The target was a bacterial DNA-binding protein of the MmcQ/YjbR family. Its site combined aromatic side chains with several positively charged ones, contributed by helix, strand and loop segments.

Target sequence: MADADMLRSLALSLEGASEAPHFDRAAFKVRRIFATLAADGLTANFKFAPDEQQFKCEMLPHAFSPVQNAWGRQGWTTAVLSELEEADLRDALETAWRHALPGRRRT

The starting design was a 64-residue helical minibinder: SEEEREAAVQATFELLHEVDDVMDELLRLAQAHPPGSGEARGYMARREVAIAVKKVLMDFLTAN

Folding the sequences together gives this model.
């Protein structure tokens, strides 16, 4: 099962990822923040595309839930780390990280 | 209305991304100068202003 130390290790293994303070949370970013870790280490937030958020919340509803405000409507999703297997945590981090990579330019 | 709120939320997210880009550029500019130089301190001070703007935008999104 996942925990805060595992999350930090896996997040920092992603290409270009770094950690910085974000208010009372730890944030992980490449261009934009793609994940945050709560101060108590029990939950994390991940930024998914809306269809990816819906899929994860449907497939693992005891672990994932949308944030209940505008952030959640943009794809921010809370996970209870003790409800995630390592493989699910790795997939969530990679999915969020990929979403946060620099996109194609408009022109 | 709900449509107007969603439009304001979307515009706020777009602005937040721009503020984040400005914050990153100011950090890069500060780091291109000697630590403690007037130039480095100036860029970091402007970055602190951008952080304050970011907080206002984030509070709006949290409330909506």
């Amino acid at each position: 099962m996942a925990d805060a130390d595992m999350l930090r290790s896996l997040a920092l293994s992603l290409e270009g990822a770094s950690e910085a303070p974000h208010f009372d949370r730890a944030a992980f970013k490449v261009r934009r923040i793609f994940a945050t870790l709560a101060a108590d280490g029990l939950t994390a937030n991940f930024k998914f595309a809306p269809d990816e958020q819906q899929f994860k919340c449907e497939m693992l509803p005891h672990a994932f839930s949308p944030v209940q405000n505008a952030w959640g409507r943009q794809g921010w999703t809370t996970a209870v780390l003790s409800e995630l297997e390592e493989a699910d945590l790795r997939d969530a981090l990679e999915t969020a990280w990929r979403h946060a990579l620099p996109g194609r330019r408009r022109t | 209305s709900e449509e107007e709120r969603e439009a304001a939320v979307q515009a706020t997210f777009e602005l937040l991304h721009e503020v984040d880009d400005v914050m990153d550029e100011l950090l890069r500019l500060a780091q291109a100068h000697p630590p403690g130089s007037g130039e480095a301190r100036g860029y970091m001070a402007r970055r602190e202003v951008a952080i304050a703007v970011k907080k206002v935008l984030m509070d709006f999104l949290t409330a909506n």

All structures and effects on binding described here were predicted by computation, and none was measured in an experiment.

In the starting model, V9, F13 and L16 on binder helix 1 lay against the patch formed by target A70, W71 and Q74. On helix 2, K55 met target F23, M58 reached H22, F23 and W71, and L61 rested on A70 and W71. Binder L61, T62 and N64 made hydrogen bonds to the target stretch from N69 to R73, while binder E6 formed a salt bridge with R73, close to the like charge of binder R5. Each variant was made from the running best and compared with it.

The mutation D24→Q, on helix 1, was predicted to be tolerated, with essentially no change. The aspartate had only grazed target K29 and R31, and the glutamine made no lasting contact, so the charge probably contributed little in this pose. The starting design remained the running best.

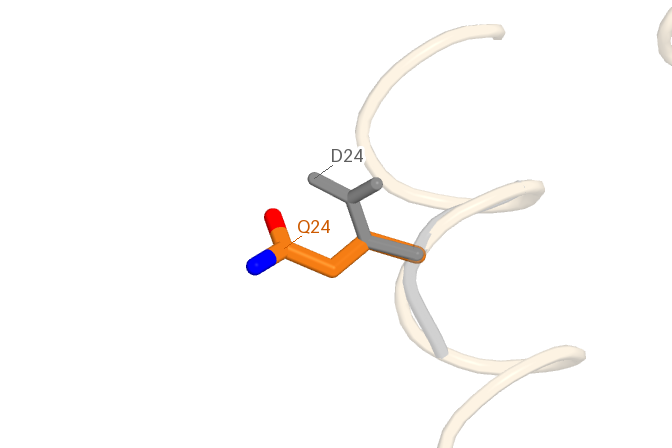
Binder D24→Q, with the old binder laid onto the new pose and no target residue near enough to draw; close-ups show the old side chain in gray, the new one in orange and target residues in blue. In every panel, a dashed line is a polar contact in that particular model; some don't hold up in repeat predictions, and the text doesn't count them.

At the binder's C terminus, N64→Q was predicted to be advantageous. The asparagine had made a backbone hydrogen bond to target R73, whereas the longer glutamine only brushed N69, A70 and R73. These contacts did not explain the gain. The variant became the running best.

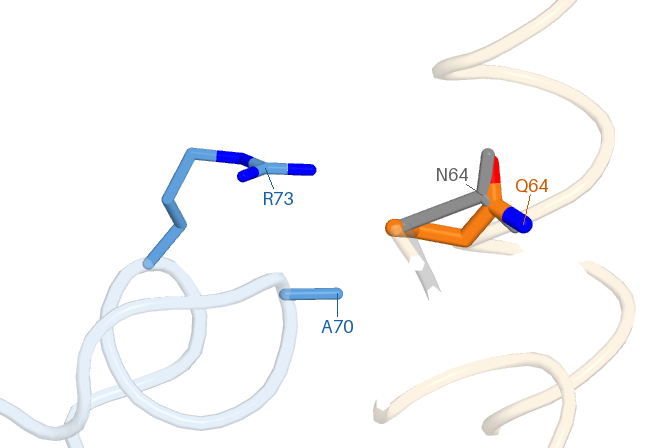
Binder N64→Q beside target A70 and R73.

The helix 1 variant H17→Y/E18→R was predicted to bind better. Tyrosine lay against target R32, as histidine had, and position 18 had no persistent target contact before or after; binder V9 lost its packing against target A70. A larger aromatic face may have suited the flat guanidinium group of R32, but the charge reversal at 18 came with it, so neither mutation could be credited alone. Both were carried forward.

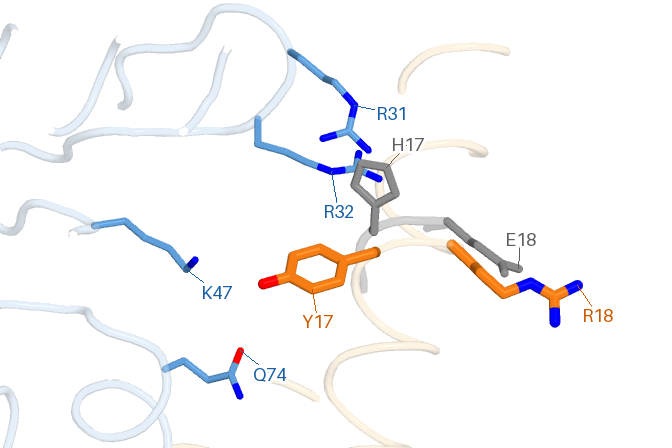
Binder H17→Y/E18→R with target R31, R32, K47 and Q74.

Q64→E, which exchanged the terminal residue's amide for an acid, was predicted to be severely damaging. In the running best, Q64 now made a backbone hydrogen bond to target R73; with glutamate, the binder could not be placed reliably on the target. An acid might have been expected to suit a neighboring arginine, and the contacts offered no reason why it did not.

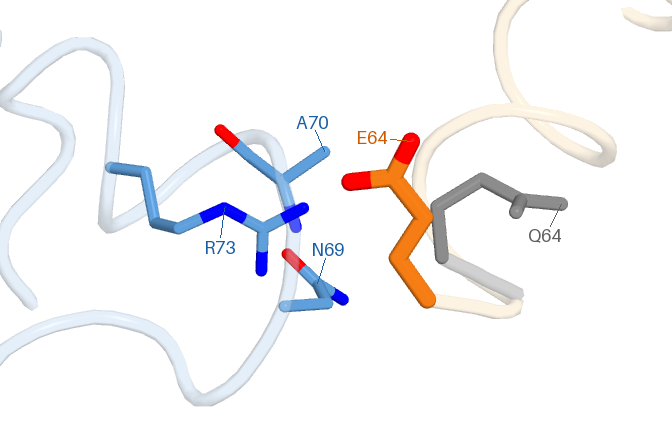
Binder Q64→E laid onto the earlier design's pose, with target N69, A70 and R73.

With D21→Q on helix 1, the design was predicted to bind far worse. The aspartate had formed a salt bridge with target R32, and the variant had no well-defined binding mode. Glutamine could offer hydrogen bonds but no negative charge, which suggested that charge pairing with this basic loop helped to position the helix.

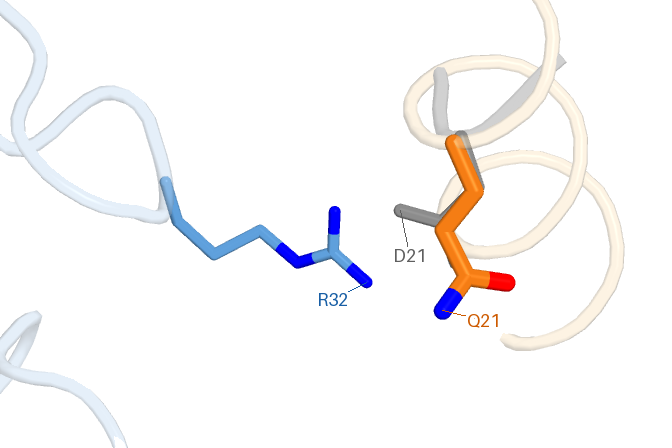
Binder D21→Q superposed on the earlier design's pose, near target R32.

On helix 2, I51→K was predicted to be neutral. Lysine leaned on target F23 just as isoleucine had, plausibly because the hydrocarbon part of its side chain could stand in for the branched one. The running best kept I51.

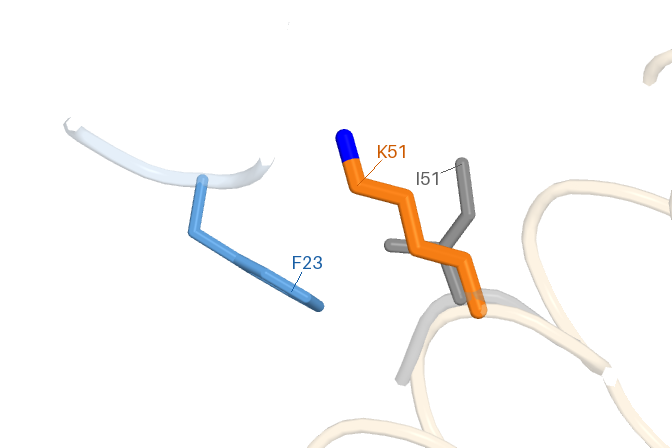
Binder I51→K next to target F23.

The C-terminal variant Q64→D was predicted to bind much worse. Where glutamine had made its backbone hydrogen bond to target R73, the short acid yielded no dependable model of the complex. Together with the glutamate result, this suggested that extra negative charge at the terminus was unfavorable in this background.

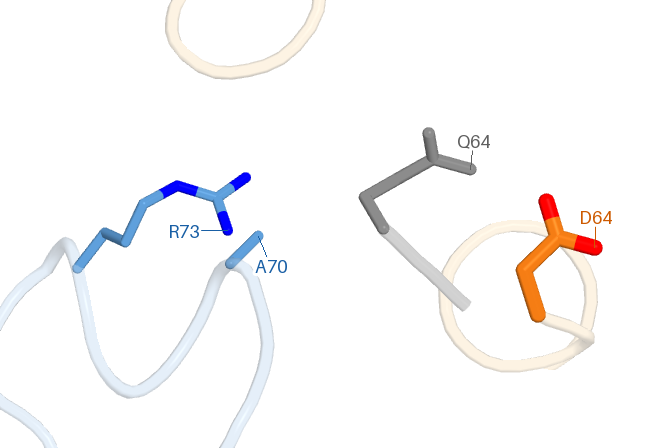
Binder Q64→D laid onto the earlier design's pose, with target A70 and R73.

V9→Q, early in helix 1, was predicted to be highly damaging. Valine had been in only marginal contact with target A70 and R73, yet its replacement left the binder's placement uncertain. A longer, polar side chain may have fitted poorly at the edge of the nonpolar patch, although such light contacts did not account for the size of the loss.

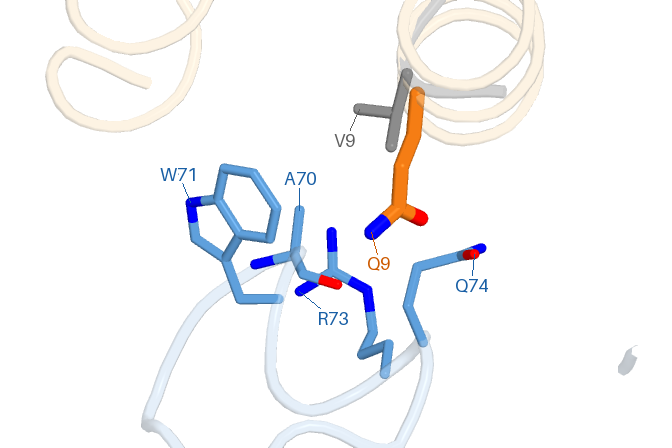
Binder V9→Q overlaid on the earlier design's pose, with target A70, W71, R73 and Q74.

The helix 2 mutation I51→R was predicted to be tolerated, without a gain, and was not retained. Arginine preserved the contact with target F23. Since isoleucine, lysine and arginine performed alike, some aliphatic surface beside the ring appeared sufficient, with or without a positive charge at its tip.

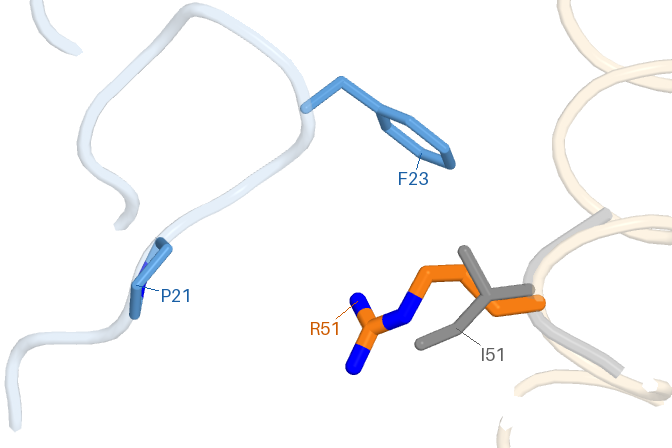
Binder I51→R with target P21 and F23.

An aromatic residue at the terminus, Q64→F, was predicted to be strongly damaging. The running best had a backbone hydrogen bond from this position to target R73, but no reliable arrangement emerged for the variant. As phenylalanine was uncharged, acidity could not be the whole explanation for this position's sensitivity; bulk or loss of the amide may also have mattered.

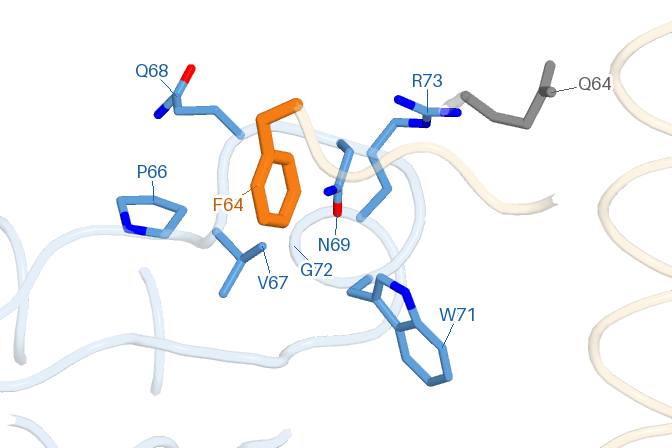
Binder Q64→F laid onto the earlier design's pose, with nearby target residues including N69, W71 and R73.

The variant carrying F13→L on helix 1 was predicted to bind far worse. Phenylalanine had nestled against target A70, W71 and Q74, and with leucine the complex was no longer well defined. Hydrophobicity alone seemed insufficient, probably because leucine lacked the reach and flat face that the ring presented to the tryptophan and its neighbors.

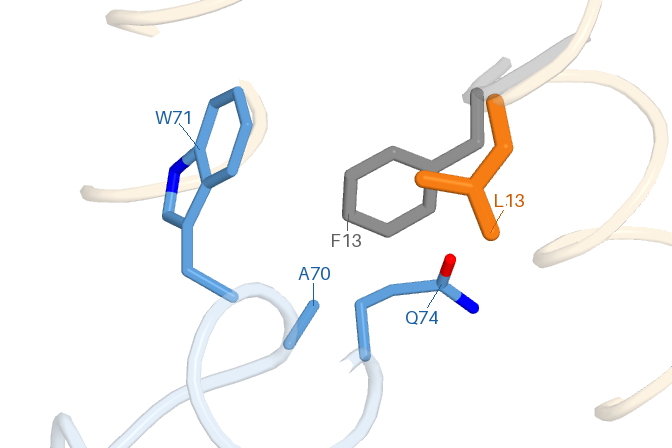
Binder F13→L superposed on the earlier design's pose, with target A70, W71 and Q74.

Y17→H/Q64→N restored two starting residues and was predicted to be very damaging. Asparagine kept the backbone hydrogen bond to target R73, but histidine only skimmed target R32, against which tyrosine had packed. The salt bridge from binder D21 to R32 also disappeared, as did the contact of binder K54 with target F23. This pattern hinted that tyrosine helped to organize the interface around R32, though the paired mutations left the cause unresolved. The running best retained Y17 and Q64.

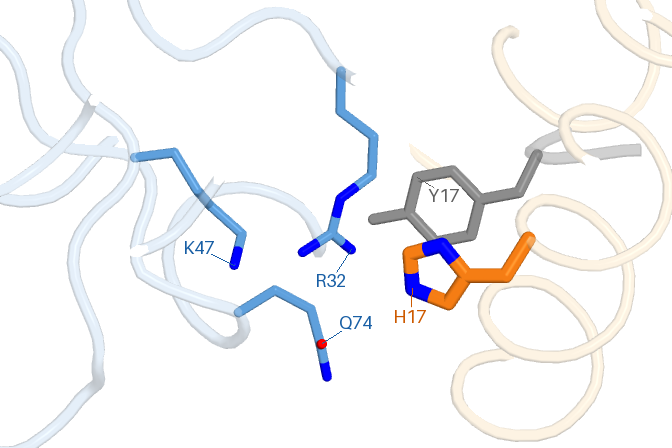
The binder's Y17→H mutation with target R32, K47 and Q74.

Near the end of helix 2, L61→N was predicted to be severely damaging. Leucine had rested on target W71, whereas the asparagine variant could not be positioned with confidence. A polar amide was presumably a poor substitute for a nonpolar side chain against the indole ring.

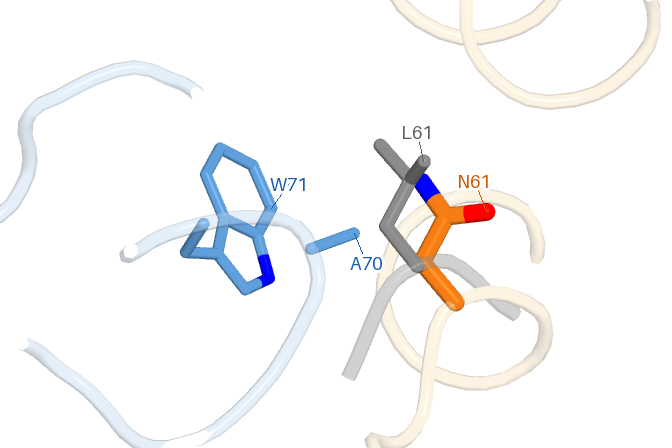
Binder L61→N overlaid on the earlier design's pose, with target A70 and W71.

M58→W, also on helix 2, gave a design predicted to bind worse. Methionine had spanned target H22, F23 and W71; tryptophan kept F23 and W71 but lost H22, and binder I51 no longer packed against F23. The flexible methionine probably fitted among these rings more easily than a large, rigid indole, and it stayed in the running best.

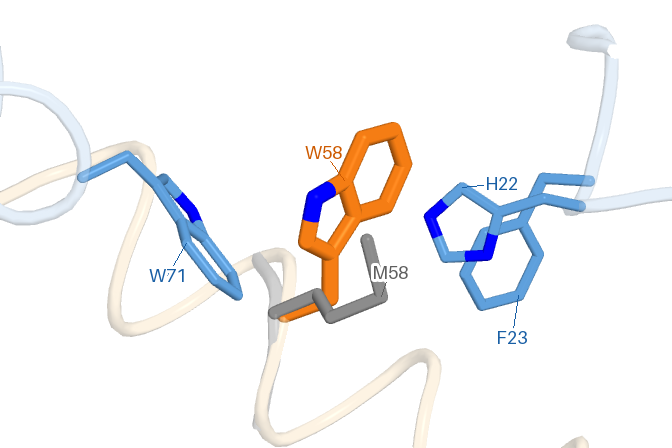
Binder M58→W among target H22, F23 and W71.

One helical turn away, K54→Y was predicted to be advantageous. Lysine had contacted target F23 alone, while tyrosine lay against both H22 and F23, consistent with favorable packing between rings. Elsewhere, binder D20 gained salt bridges with target K29 and R32, binder R5 was no longer close to target R73, and binder M58 gave up its contact with H22. The benefit may therefore have included a wider adjustment of the interface. This variant became the running best.

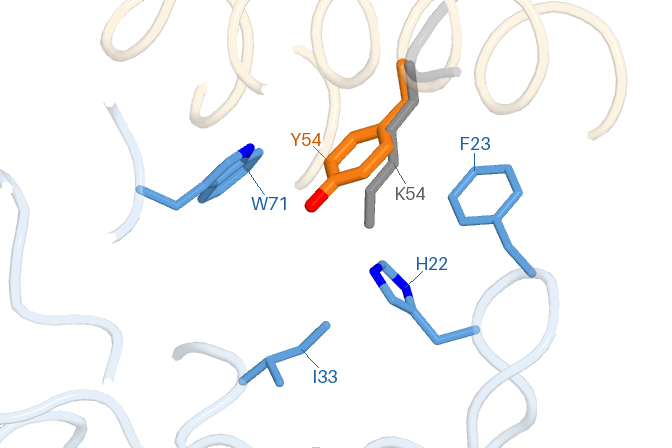
Binder K54→Y with target H22, F23, I33 and W71.

In the Y54 background, Q64→D was predicted to be damaging, though less so than before. The backbone hydrogen bond to target R73 gave way to a salt bridge with that residue and packing against A70, which binder L61 now also contacted. These apparently favorable contacts did not explain the decline, and Q64 was kept.

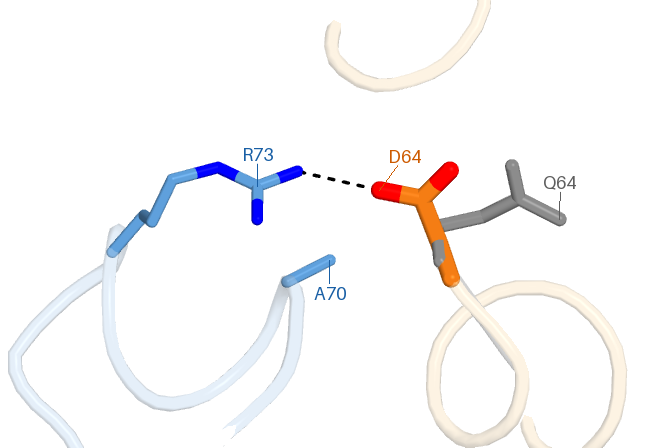
Binder Q64→D beside target A70 and R73.

The D21→Q variant of the same running best was predicted to bind worse. Aspartate had paired with target R31 and R32, whereas glutamine held no stable contact, and binder D20 lost its salt bridge with R32 as well. A new hydrogen bond from binder Y17 to target R31 apparently did not compensate. The penalty was smaller than it had been with K54, but both results pointed to a need for the acid, which was retained.

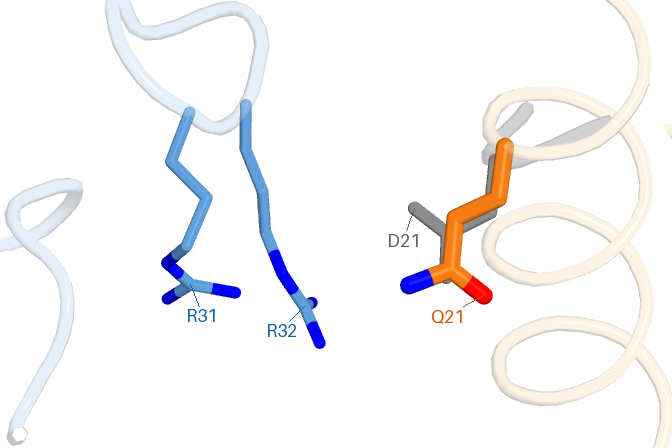
Binder D21→Q near target R31 and R32.

On its own, the reversion Q64→N was predicted to be tolerated, leaving binding about the same. The backbone hydrogen bond to target R73 persisted, binder V9 and L61 gained packing against target A70, and binder R5 again approached the like charge of R73. Glutamine's earlier advantage thus seemed to depend on the surrounding sequence. The result also cast suspicion on Y17→H in the double reversion, although that variant had lacked Y54. The running best was unchanged.

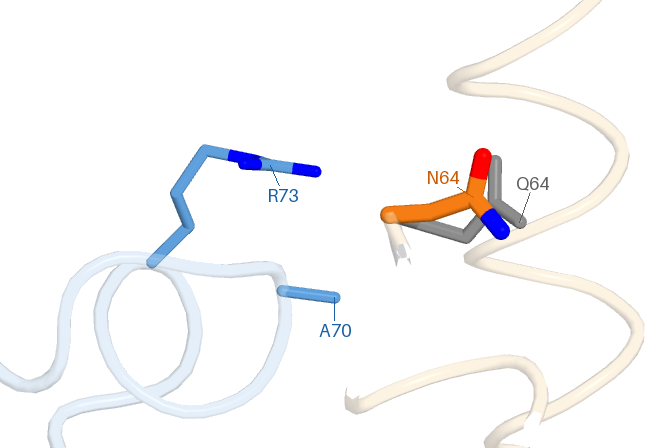
Binder Q64→N with target A70 and R73.

For D20→V on helix 1, the predicted effect was neutral. Aspartate had formed salt bridges with target K29 and R32, and valine made only glancing contact with R32. Those salt bridges apparently added little net benefit, perhaps because neighboring binder acids already complemented this basic patch. The mutation was not carried forward.

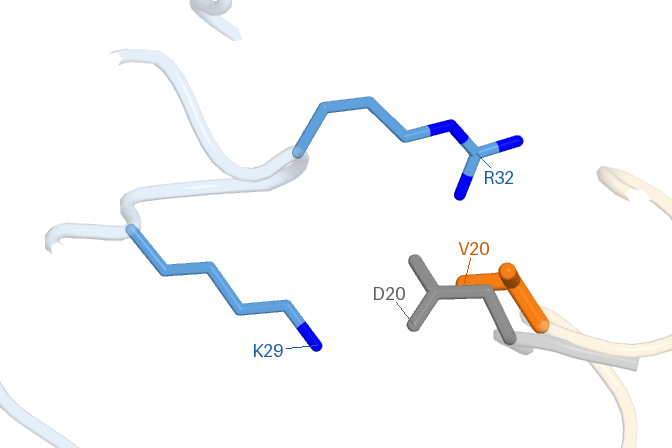
Binder D20→V beside target K29 and R32.

The best design overall carried H17→Y/E18→R/K54→Y/N64→Q. It was predicted to bind far better than the starting design, and its interface was modelled with confidence.

Final sequence: SEEEREAAVQATFELLYRVDDVMDELLRLAQAHPPGSGEARGYMARREVAIAVYKVLMDFLTAQ

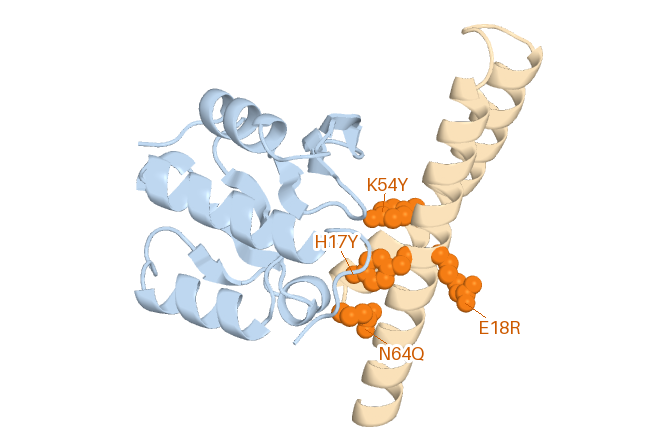
The whole final complex, with the target in pale blue, the binder in pale orange and the side chains that differ from the start as orange spheres.

Taken together, the predictions favored a binder that covered target W71 and F23 with well-fitted nonpolar and aromatic side chains. Around W71, this meant an aromatic ring at binder position 13, leucine at 61 and a flexible methionine at 58. Against target H22 and F23, tyrosine was preferred to lysine at binder position 54, while position 51 accepted isoleucine, lysine or arginine. Binder E6, L16, K55 and T62 also contacted the target in the final model, but their importance was untested.

At the basic patch of target K29, R31 and R32, the predictions favored an acid at binder position 21 and probably tyrosine at 17, whose effect was never isolated. Binder D20 was replaceable despite its salt bridges. Binder D24 paired with target K29 in the final model but had been varied only in the starting design, where its charge was dispensable. Near target R73, binder position 64 did best with a neutral amide, either glutamine or asparagine. The changes that the predictions argued against were an acid or phenylalanine at 64, a polar amide at 9 or 61, loss of the ring at 13, tryptophan's bulk at 58, and removal of the negative charge at 21.